# Designing a minibinder for an AraC effector-binding domain

The target is an AraC effector-binding domain-containing protein from Bacillaceae.

Target sequence, possibly a single domain: MQIIKKPGFYVVGKKVSCPWEQLGIEMPKAWAEVTRRKHEISNKVSPYTLDICLQLKDGIFTQLVGVEVSKITEVPDGFEGISIPEQNYVHTRHTGTEMEMIHTFENMIKWAKENNHTIDPEDFKIQFAPDDKNGAHELYYKVV

Starting binder: NPITFDELFEEIMSIDFEDKSEEEIVEIVQEYLEEFLKDRDPALKVVLPTILIYILKEIFEKRQ

Backbone model:
């Protein structure tokens, strides 16, 4: 695990903004839509699908499921282009199963506390999900 | 002692979902995750959408 200053970057994808009670319906739909329509997105820089917490405020989760792009040009209908600022993160590579990922997130929180960093509870958890089931996930938790 | 995630996941996967709608399944899983987080670090809240998706994926794939 490490602290990394990640440069700003661009993402095109599907934004979901809803209370917790609706996430279990809305998030699978967003993932399915992005998976089906990924080929419509121009300027992709990697095969990763990103899941980003843009904000958690007043009980509302604002998520983006998308792909990293080198620049935002034409955005497919129903998708949004978003700029992610340069920020500091706890970073780790997760090589386990998807279900084991909660343990990796818990370990990232523990590691940050032990190293005198504060993880932001309100935004910018970033997951880079591989398109190969044997691939690793790259996980980022913003620090304040 | 608070329930571990592995214990919670085992409880969820032990439930007979055969006669439940997708909406009912989602509600059940969300109630389990709310209880799991009750006394845990609030930073885990931002990853709930990810964990929820993977639990639901396991349930719906098992039903097929």
């Amino acid at each position: 695990m490490q602290i990394i200053k990640k440069p700003g970057f661009y993402v095109v994808g599907k934004k979901v903004s809803c209370p917790w009670e609706q996430l279990g319906i809305e998030m699978p739909k967003a993932w399915a839509e992005v998976t089906r329509r990924k080929h419509e997105i121009s300027n992709k820089v990697s095969p990763y699908t990103l899941d980003i917490c843009l904000q958690l405020k007043d009980g509302i989760f604002t998520q983006l499921v998308g792909v990293e792009v080198s620049k935002i040009t034409e955005v497919p209908d129903g998708f949004e282009g978003i700029s992610i600022p340069e920020q500091n993160y706890v970073h780790t590579r997760h090589t386990g199963t998807e279900m084991e990922m909660i343990h990796t997130f818990e370990n990232m929180i523990k590691w940050a506390k032990e190293n005198n960093h504060t993880i932001d509870p309100e935004d910018f958890k970033i997951q880079f999900a591989p398109d190969d089931k044997n691939g690793a996930h790259e996980l980022y938790y913003k620090v304040v | 002692n608070p329930i571990t995630f592995d214990e919670l996941f085992e409880e969820i996967m032990s439930i007979d979902f055969e006669d439940k709608s997708e909406e009912e399944i989602v509600e059940i899983v969300q109630e389990y995750l709310e209880e799991f987080l009750k006394d845990r670090d609030p930073a885990l809240k931002v990853v709930l959408p990810t964990i929820l998706i993977y639990i639901l994926k396991e349930i719906f794939e098992k039903r097929q």

All structures and changes in binding described here are computer predictions, not laboratory measurements.

## The loop and the third helix

Problem 1. A variant changes binder phenylalanine 9 to tyrosine, leucine 44 to isoleucine and isoleucine 55 to leucine. Phe9 and Ile55 touch target Met99, and Leu44 meets target Glu106 and Ile109. What happens?

Solution. The mutations are predicted to be harmless, and the starting binder remains the working design. Tyr9 and Leu55 keep Met99, while Ile44 trades Glu106 for target Ile102. These similar side chains probably do similar jobs.

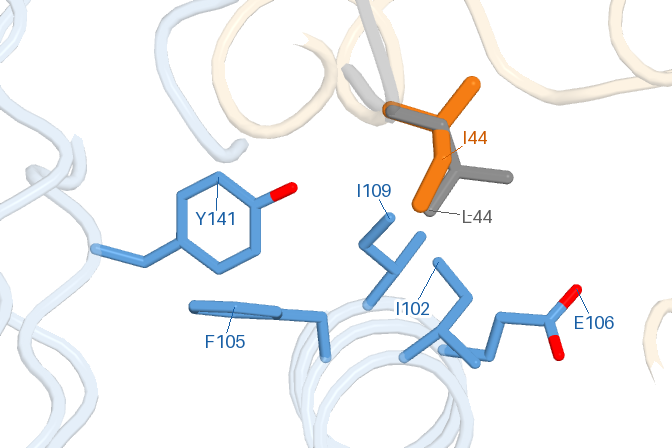
Leucine 44 to isoleucine (old side chain gray, new orange), with target Ile102, Glu106 and Ile109 in blue. Only one of the repeated predictions is pictured each time, with dashes for its possible hydrogen bonds; the description keeps to bonds found in a majority of the models.

Problem 2. Binder Leu33 touches target Trp20, Glu58 touches target Met99, and Ala43 lies against target Ile109 and Ile119, its backbone hydrogen-bonded to Tyr141. What follows from leucine 33 to serine, alanine 43 to aspartate and glutamate 58 to aspartate?

Solution. The set is predicted to be harmful. Ser33 keeps Trp20, Asp43 adds a salt bridge to target Lys113, and Asp58 loses Met99. Placing polar groups against hydrophobic surfaces may cost more than the bridge repays.

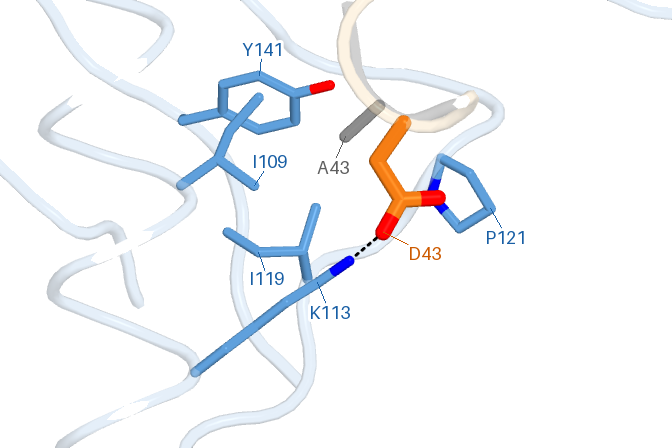
Alanine 43 to aspartate, with target Ile109, Lys113 and Ile119.

Problem 3. Binder Asp6 hydrogen-bonds to target His103, Leu33 touches Trp20, and Ile53 rests on target Met27 and Pro28. How do aspartate 6 to leucine, leucine 33 to alanine and isoleucine 53 to asparagine fare?

Solution. They are predicted to be harmful. Leu6 loses His103, Ala33 keeps Trp20, and Asn53 shifts to target Trp31. The missing hydrogen bond and reduced hydrophobic surface could both contribute.

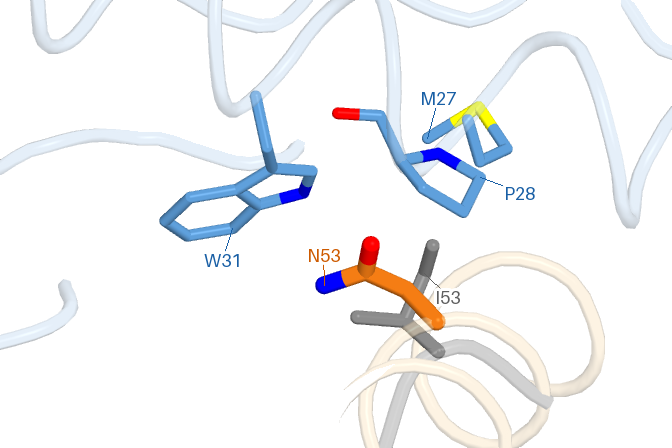
Isoleucine 53 to asparagine, with target Met27, Pro28 and Trp31.

Problem 4. Binder Val46 sits among target Cys53, Leu56, Pro121, Glu122, Lys125 and Tyr141. Binder Leu48 touches Trp20, and Lys57 forms a salt bridge with target Glu98. What about valine 46 to alanine, leucine 48 to arginine and lysine 57 to glycine?

Solution. The predicted effect is harmful. Ala46 retains only Lys125, Arg48 meets target Trp20 and Phe61, and the bridge disappears. A charge among aromatic rings and a helix-loosening glycine are both plausible causes.

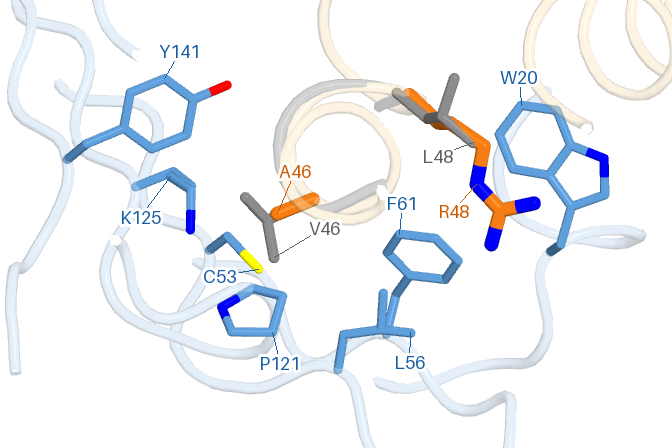
Valine 46 to alanine and leucine 48 to arginine, with target Trp20, Phe61 and Lys125.

Problem 5. Consider aspartate 41 to tyrosine, leucine 44 to valine and isoleucine 51 to leucine. In the binder's loop, Asp41 touches target Ile109 and pairs with Lys113. Leu44 meets target Glu106 and Ile109, and Ile51 meets target Ile102. What is the effect?

Solution. This variant is predicted to be harmful. Tyr41 keeps both neighbors without the salt bridge, Val44 only grazes the target, and Leu51 keeps Ile102. The lost charge pair or valine's shorter reach may be responsible.

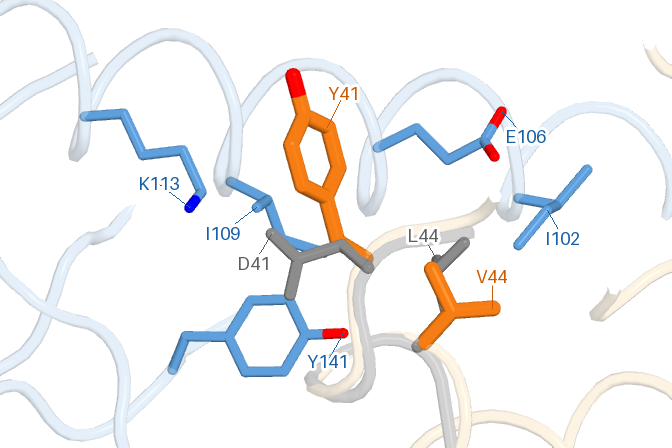
Leucine 44 to valine and aspartate 41 to tyrosine, with target Glu106, Ile109 and Lys113.

Problem 6. Binder Lys45 touches target Leu56, Val46 occupies the site beside target Cys53, and Lys57 pairs with target Glu98. What comes of lysine 45 to isoleucine, valine 46 to alanine and lysine 57 to glutamate?

Solution. Together they are predicted to be harmless. Ile45 reaches target Leu56 and Phe61, perhaps offsetting Ala46, which keeps only Cys53, and Glu57, which faces a like charge. Since Ala46 is tolerated here, suspicion in Problem 4 shifts toward Arg48 or Gly57.

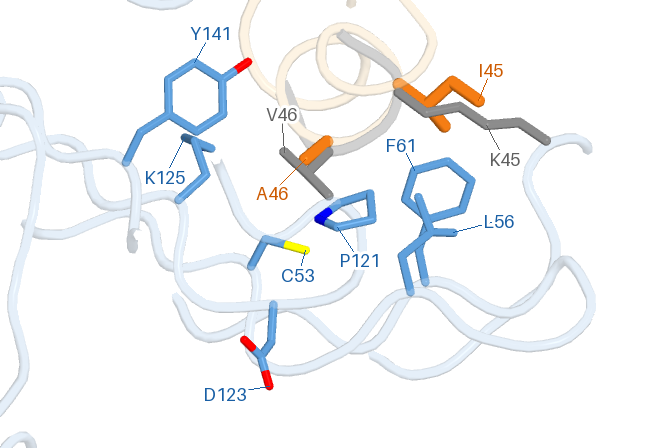
Valine 46 to alanine and lysine 45 to isoleucine, with target Cys53, Leu56 and Phe61.

## Around target Trp20 and Met99

Problem 7. Binder Phe36 grazes target Glu106, Leu52 covers target Trp20, Leu23 and Gly24, and Ile53 meets target Met27 and Pro28. How do phenylalanine 36 to isoleucine, leucine 52 to glutamine and isoleucine 53 to threonine fare?

Solution. The combination is predicted to be harmless. Ile36 has no lasting contact, Gln52 loses Leu23, and Thr53 only brushes target Met27 and Trp31. The contacts do not explain this tolerance.

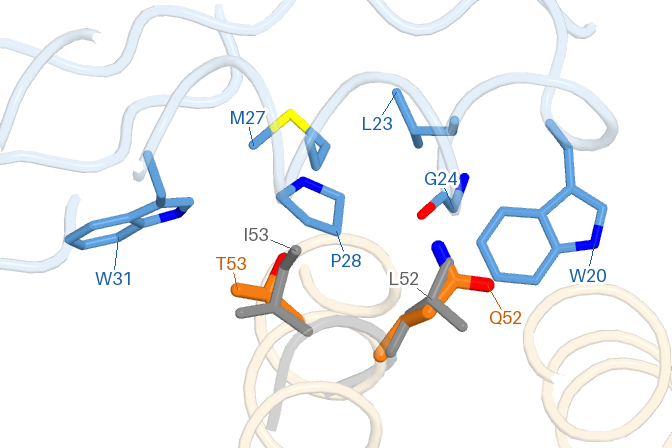
Leucine 52 to glutamine and isoleucine 53 to threonine, with target Trp20, Leu23 and Met27.

Problem 8. Take phenylalanine 5 to leucine, alanine 43 to leucine and tyrosine 54 to phenylalanine. Binder Phe5 touches target Met99 and Ile102, and Ala43 adjoins target Ile109. Tyr54 touches target Glu98 and Met101 and hydrogen-bonds to Gln127. What results?

Solution. A harmful effect is predicted. Leu5 adds target His103 and Leu43 adds target Pro121, but Phe54 lacks the hydroxyl needed to bond with Gln127. That loss, or crowding at position 43, may outweigh the additions.

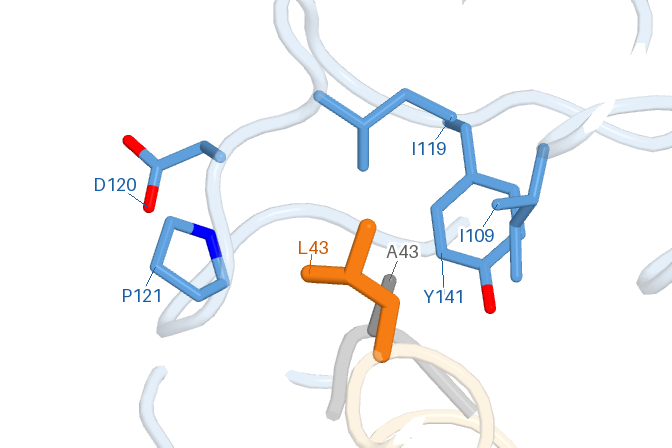
Alanine 43 to leucine, with target Ile109, Ile119 and Pro121.

Problem 9. Binder Phe5 touches target Met99 and Ile102, Lys45 target Leu56, and Ile53 target Met27 and Pro28. What about phenylalanine 5 to methionine, lysine 45 to histidine and isoleucine 53 to phenylalanine?

Solution. These are predicted to be harmless. Met5 meets target Ile102, His103 and Glu106, His45 makes only glancing contact, and Phe53 lies against target Pro28 and Trp31. Gains and losses may balance.

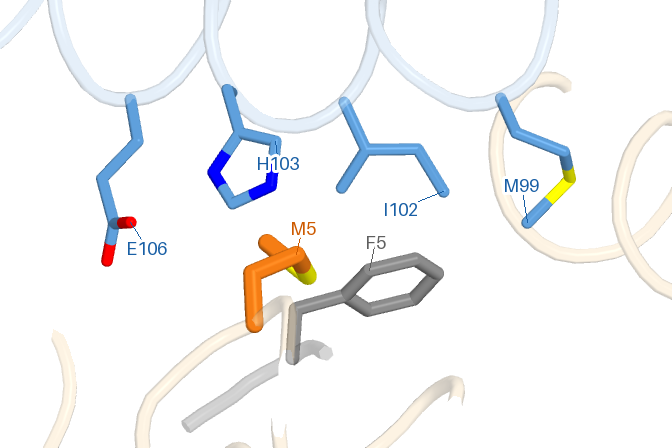
Phenylalanine 5 to methionine, with target Met99, Ile102, His103 and Glu106.

Problem 10. Binder Glu34 hydrogen-bonds to target Trp20, which Leu52 also touches, while Val47 contacts target Phe105, Lys125 and Tyr141. What follows from glutamate 34 to leucine, valine 47 to methionine and leucine 52 to tyrosine?

Solution. The variant is predicted to be harmful. Leu34 touches Trp20 without the bond, Met47 retains only Phe105, and Tyr52 loses Trp20. Binder Thr50 also loses its hydrogen bond to target Asp51, suggesting that the larger side chains unseat the helix.

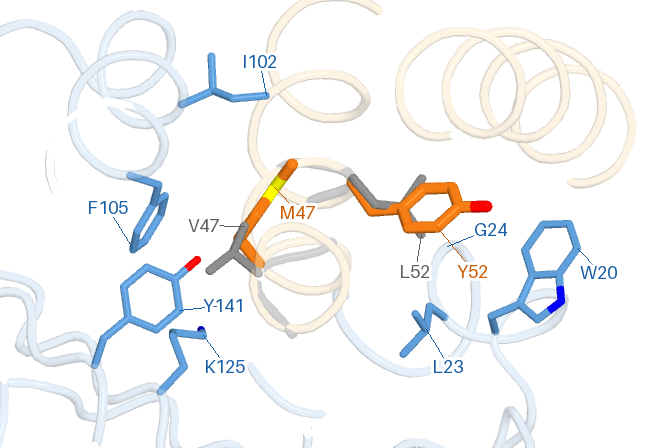
Valine 47 to methionine and leucine 52 to tyrosine, with target Trp20, Phe105 and Tyr141.

Problem 11. Binder Leu33 touches target Trp20, the Ala43 backbone bonds to target Tyr141, and Tyr54 bonds to target Gln127. How do leucine 33 to phenylalanine, alanine 43 to valine and tyrosine 54 to arginine fare?

Solution. They are predicted to be harmful. Phe33 keeps Trp20, but both hydrogen bonds vanish, a likely cost. Arg54 forms a salt bridge with target Glu98 while binder Lys57 loses its own, so one bridge merely replaces another.

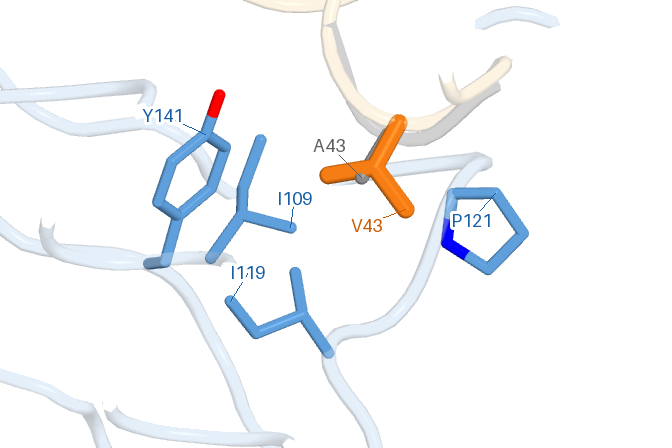
Alanine 43 to valine, with target Ile109, Pro121 and Tyr141.

Problem 12. Binder Pro42 grazes target Pro121, Pro49 meets target Leu23, Phe61 and Gln63, and Tyr54 reaches target Met101 and Gln127. What comes of proline 42 to valine, proline 49 to tyrosine and tyrosine 54 to threonine?

Solution. The predicted effect is harmful, although Val42 settles against Pro121 and Tyr49 hydrogen-bonds to target Asp51 and Gln63. Thr54 reaches neither Met101 nor Gln127. Problems 8 and 11 share these losses, which implicates position 54 without isolating it.

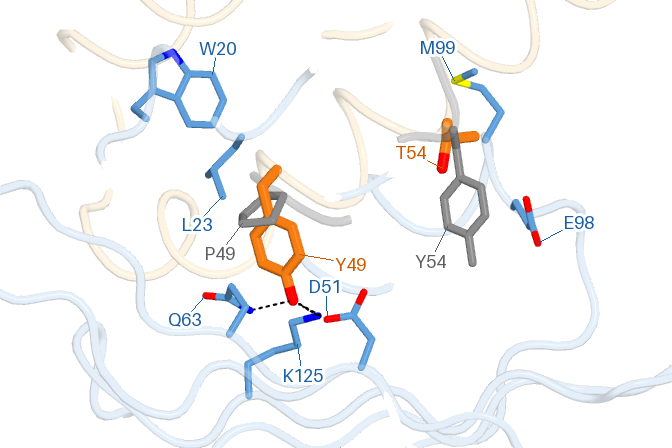
Proline 49 to tyrosine and tyrosine 54 to threonine, with target Asp51, Gln63 and Glu98.

Problem 13. Binder Phe9 touches target Met99 and Val26 touches target Gly24. Gln30 meets target Trp20 and Glu21, bonding to the Trp20 backbone. What about phenylalanine 9 to tryptophan, valine 26 to phenylalanine and glutamine 30 to tryptophan?

Solution. The larger rings are predicted to be harmless. They keep Met99, Gly24 and Trp20 respectively, while binder positions 30 and 34 lose their hydrogen bonds to Trp20. Those bonds seem dispensable here.

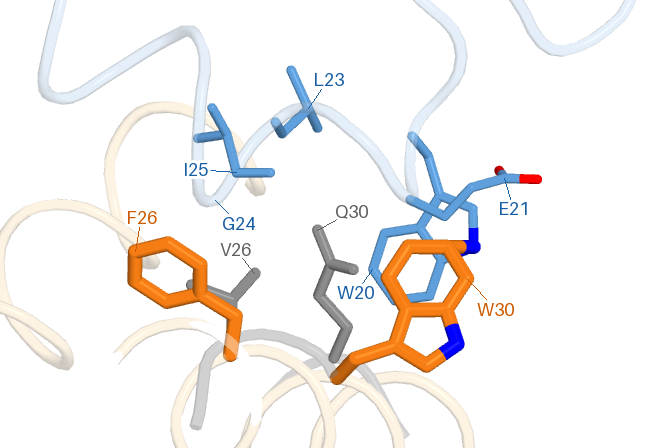
Glutamine 30 to tryptophan and valine 26 to phenylalanine, with target Trp20, Glu21 and Gly24.

Problem 14. Consider phenylalanine 9 to threonine, glutamate 23 to valine and leucine 52 to methionine. Binder Phe9 touches target Met99, Glu23 brushes target Ile25, and Leu52 covers target Trp20, Leu23 and Gly24. What happens?

Solution. This set is predicted to be harmless, and the working design is still the starting binder. Thr9 and Val23 keep their neighbors, and Met52 loses only Leu23. As in Problem 7, that contact appears optional.

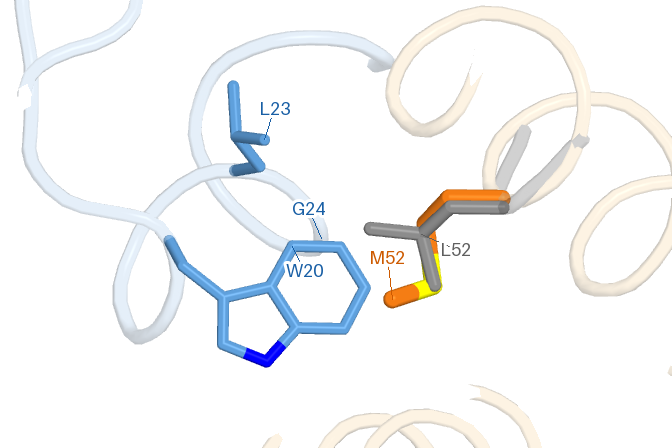
Leucine 52 to methionine, with target Trp20, Leu23 and Gly24.

## The start of the third helix and the flanking contacts

Problem 15. Binder Glu34 bonds to target Trp20, Val46 fills the site by target Cys53 and Tyr141, and Ile53 touches target Met27 and Pro28. How do glutamate 34 to glycine, valine 46 to glycine and isoleucine 53 to tyrosine fare?

Solution. They are predicted to be helpful, and all three enter the working design. Gly34 loses contact and Gly46 only skims the target, while Tyr53 spans target Met27, Pro28 and Trp31. The ring may cover this patch better, or removing valine may let the helix settle; neither is isolated.

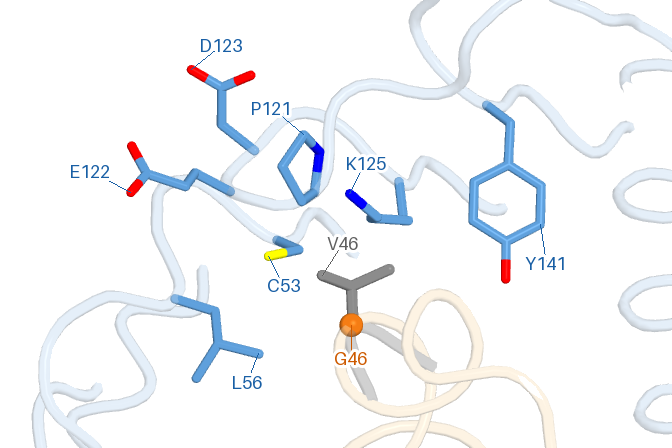
Valine 46 to glycine, with target Cys53, Leu56, Lys125 and Tyr141.

Problem 16. Binder Phe9 touches target Met99, Gly46 skims target Cys53 and Leu56, and Tyr53 covers target Met27, Pro28 and Trp31. What follows from phenylalanine 9 to tyrosine, glycine 46 to lysine and tyrosine 53 to asparagine?

Solution. A harmful effect is predicted. Tyr9 and Asn53 keep their neighbors. Lys46 bonds to the backbone of target Asp120 and Asp123, but binder Val47 loses target Lys125 and Tyr141. Lysine may displace the helix, and asparagine offers less surface than tyrosine.

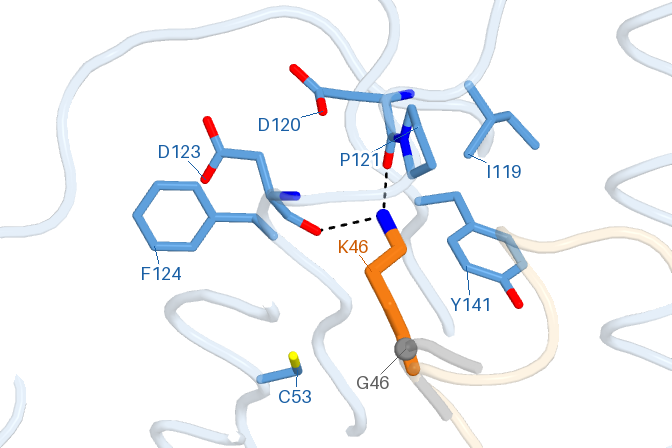
Glycine 46 to lysine, with target Asp120, Asp123 and Tyr141.

Problem 17. Binder Phe5 touches target Met99 and Ile102, Val26 target Gly24, and Ile51 target Ile102 and Phe105. What comes of phenylalanine 5 to valine, valine 26 to serine and isoleucine 51 to valine?

Solution. The mutations are predicted to be harmless and are not kept. Val5 trades Met99 for target His103, while Ser26 and Val51 retain their partners. Bulk seems unnecessary at these positions.

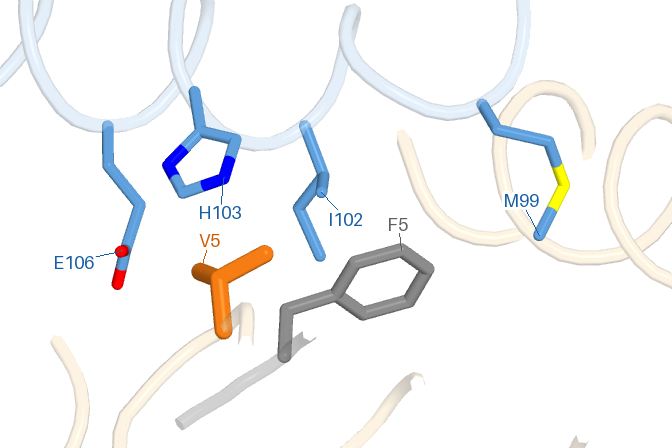
Phenylalanine 5 to valine, with target Met99, Ile102 and His103.

Problem 18. Take phenylalanine 5 to valine, valine 26 to aspartate and leucine 44 to aspartate. Binder Phe5 meets target Met99 and Ile102, Val26 target Gly24, and Leu44 target Glu106 and Ile109. What results?

Solution. This variant is predicted to be severely harmful. Val5 gains a backbone hydrogen bond to Glu106, Asp26 keeps Gly24, and Asp44 retains only Ile109. Val5 is tolerated in Problem 17, so the aspartates are the likelier cause, especially Asp44, which brings negative charge to a hydrophobic site near Glu106.

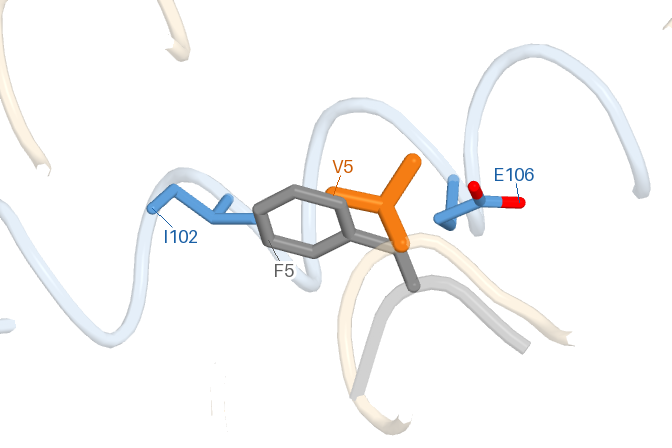
Phenylalanine 5 to valine, with target Ile102 and Glu106 and the old binder laid onto the new pose.

Problem 19. Binder Val26 touches target Gly24, Leu44 meets target Glu106 and Ile109, and Lys45 brushes target Leu56 and Phe61. What about valine 26 to isoleucine, leucine 44 to isoleucine and lysine 45 to valine?

Solution. The set is predicted to be helpful and joins the working design. Ile26 and Ile44 keep their partners, Val45 rests against Leu56 and Phe61, and binder Gln30 gains hydrogen bonds to target Trp20 and Glu21. Valine plausibly suits that hydrophobic patch better than lysine, though the three mutations cannot be separated.

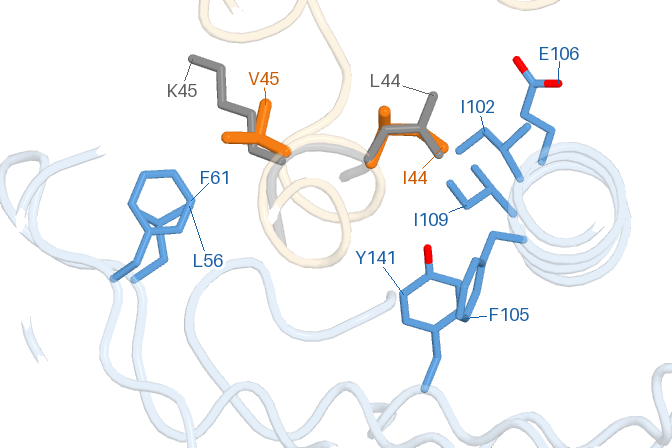
Leucine 44 to isoleucine and lysine 45 to valine, with target Leu56, Phe61, Glu106 and Ile109.

## The whole interface

The best design combines the mutations of Problems 15 and 19, carrying Ile26, Gly34, Ile44, Val45, Gly46 and Tyr53. It is predicted to bind far better than the start, with a confidently modelled interface.

Final binder: NPITFDELFEEIMSIDFEDKSEEEIIEIVQEYLGEFLKDRDPAIVGVLPTILYYILKEIFEKRQ

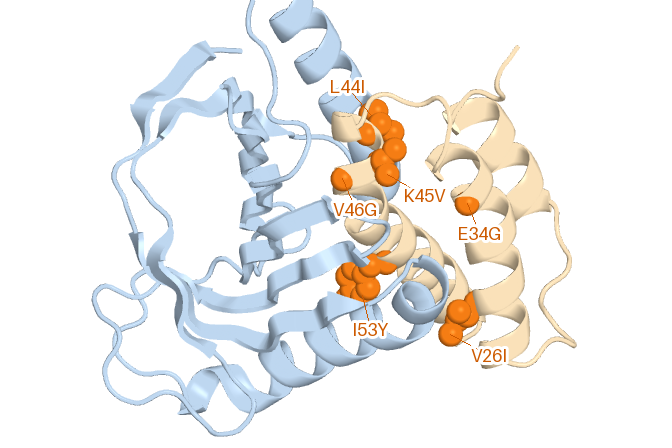
The final complex, with the target pale blue, the binder pale orange and side chains that differ from the start as orange spheres.

The predictions favor an interface carried by the binder's third helix, although each preference is inferred from mutations made in groups. Near its start, they favor alanine at 43, leucine or isoleucine at 44 against target Ile109, a branched hydrophobic residue at 45 against target Leu56 and Phe61, a small residue at 46, and valine at 47. Farther along, they favor Thr50 bonding to target Asp51, Tyr53 covering target Met27, Pro28 and Trp31, and Tyr54 bonding to target Gln127.

Outside that helix, they favor keeping Leu33 against target Trp20 and Asp41 paired with target Lys113, while binder positions 5, 9 and 26 accept varied sizes. They disfavor variants that enlarge Ala43, replace Tyr54, put asparagine at 53, or introduce charge at 44, 46 or 48, even when new contacts appear.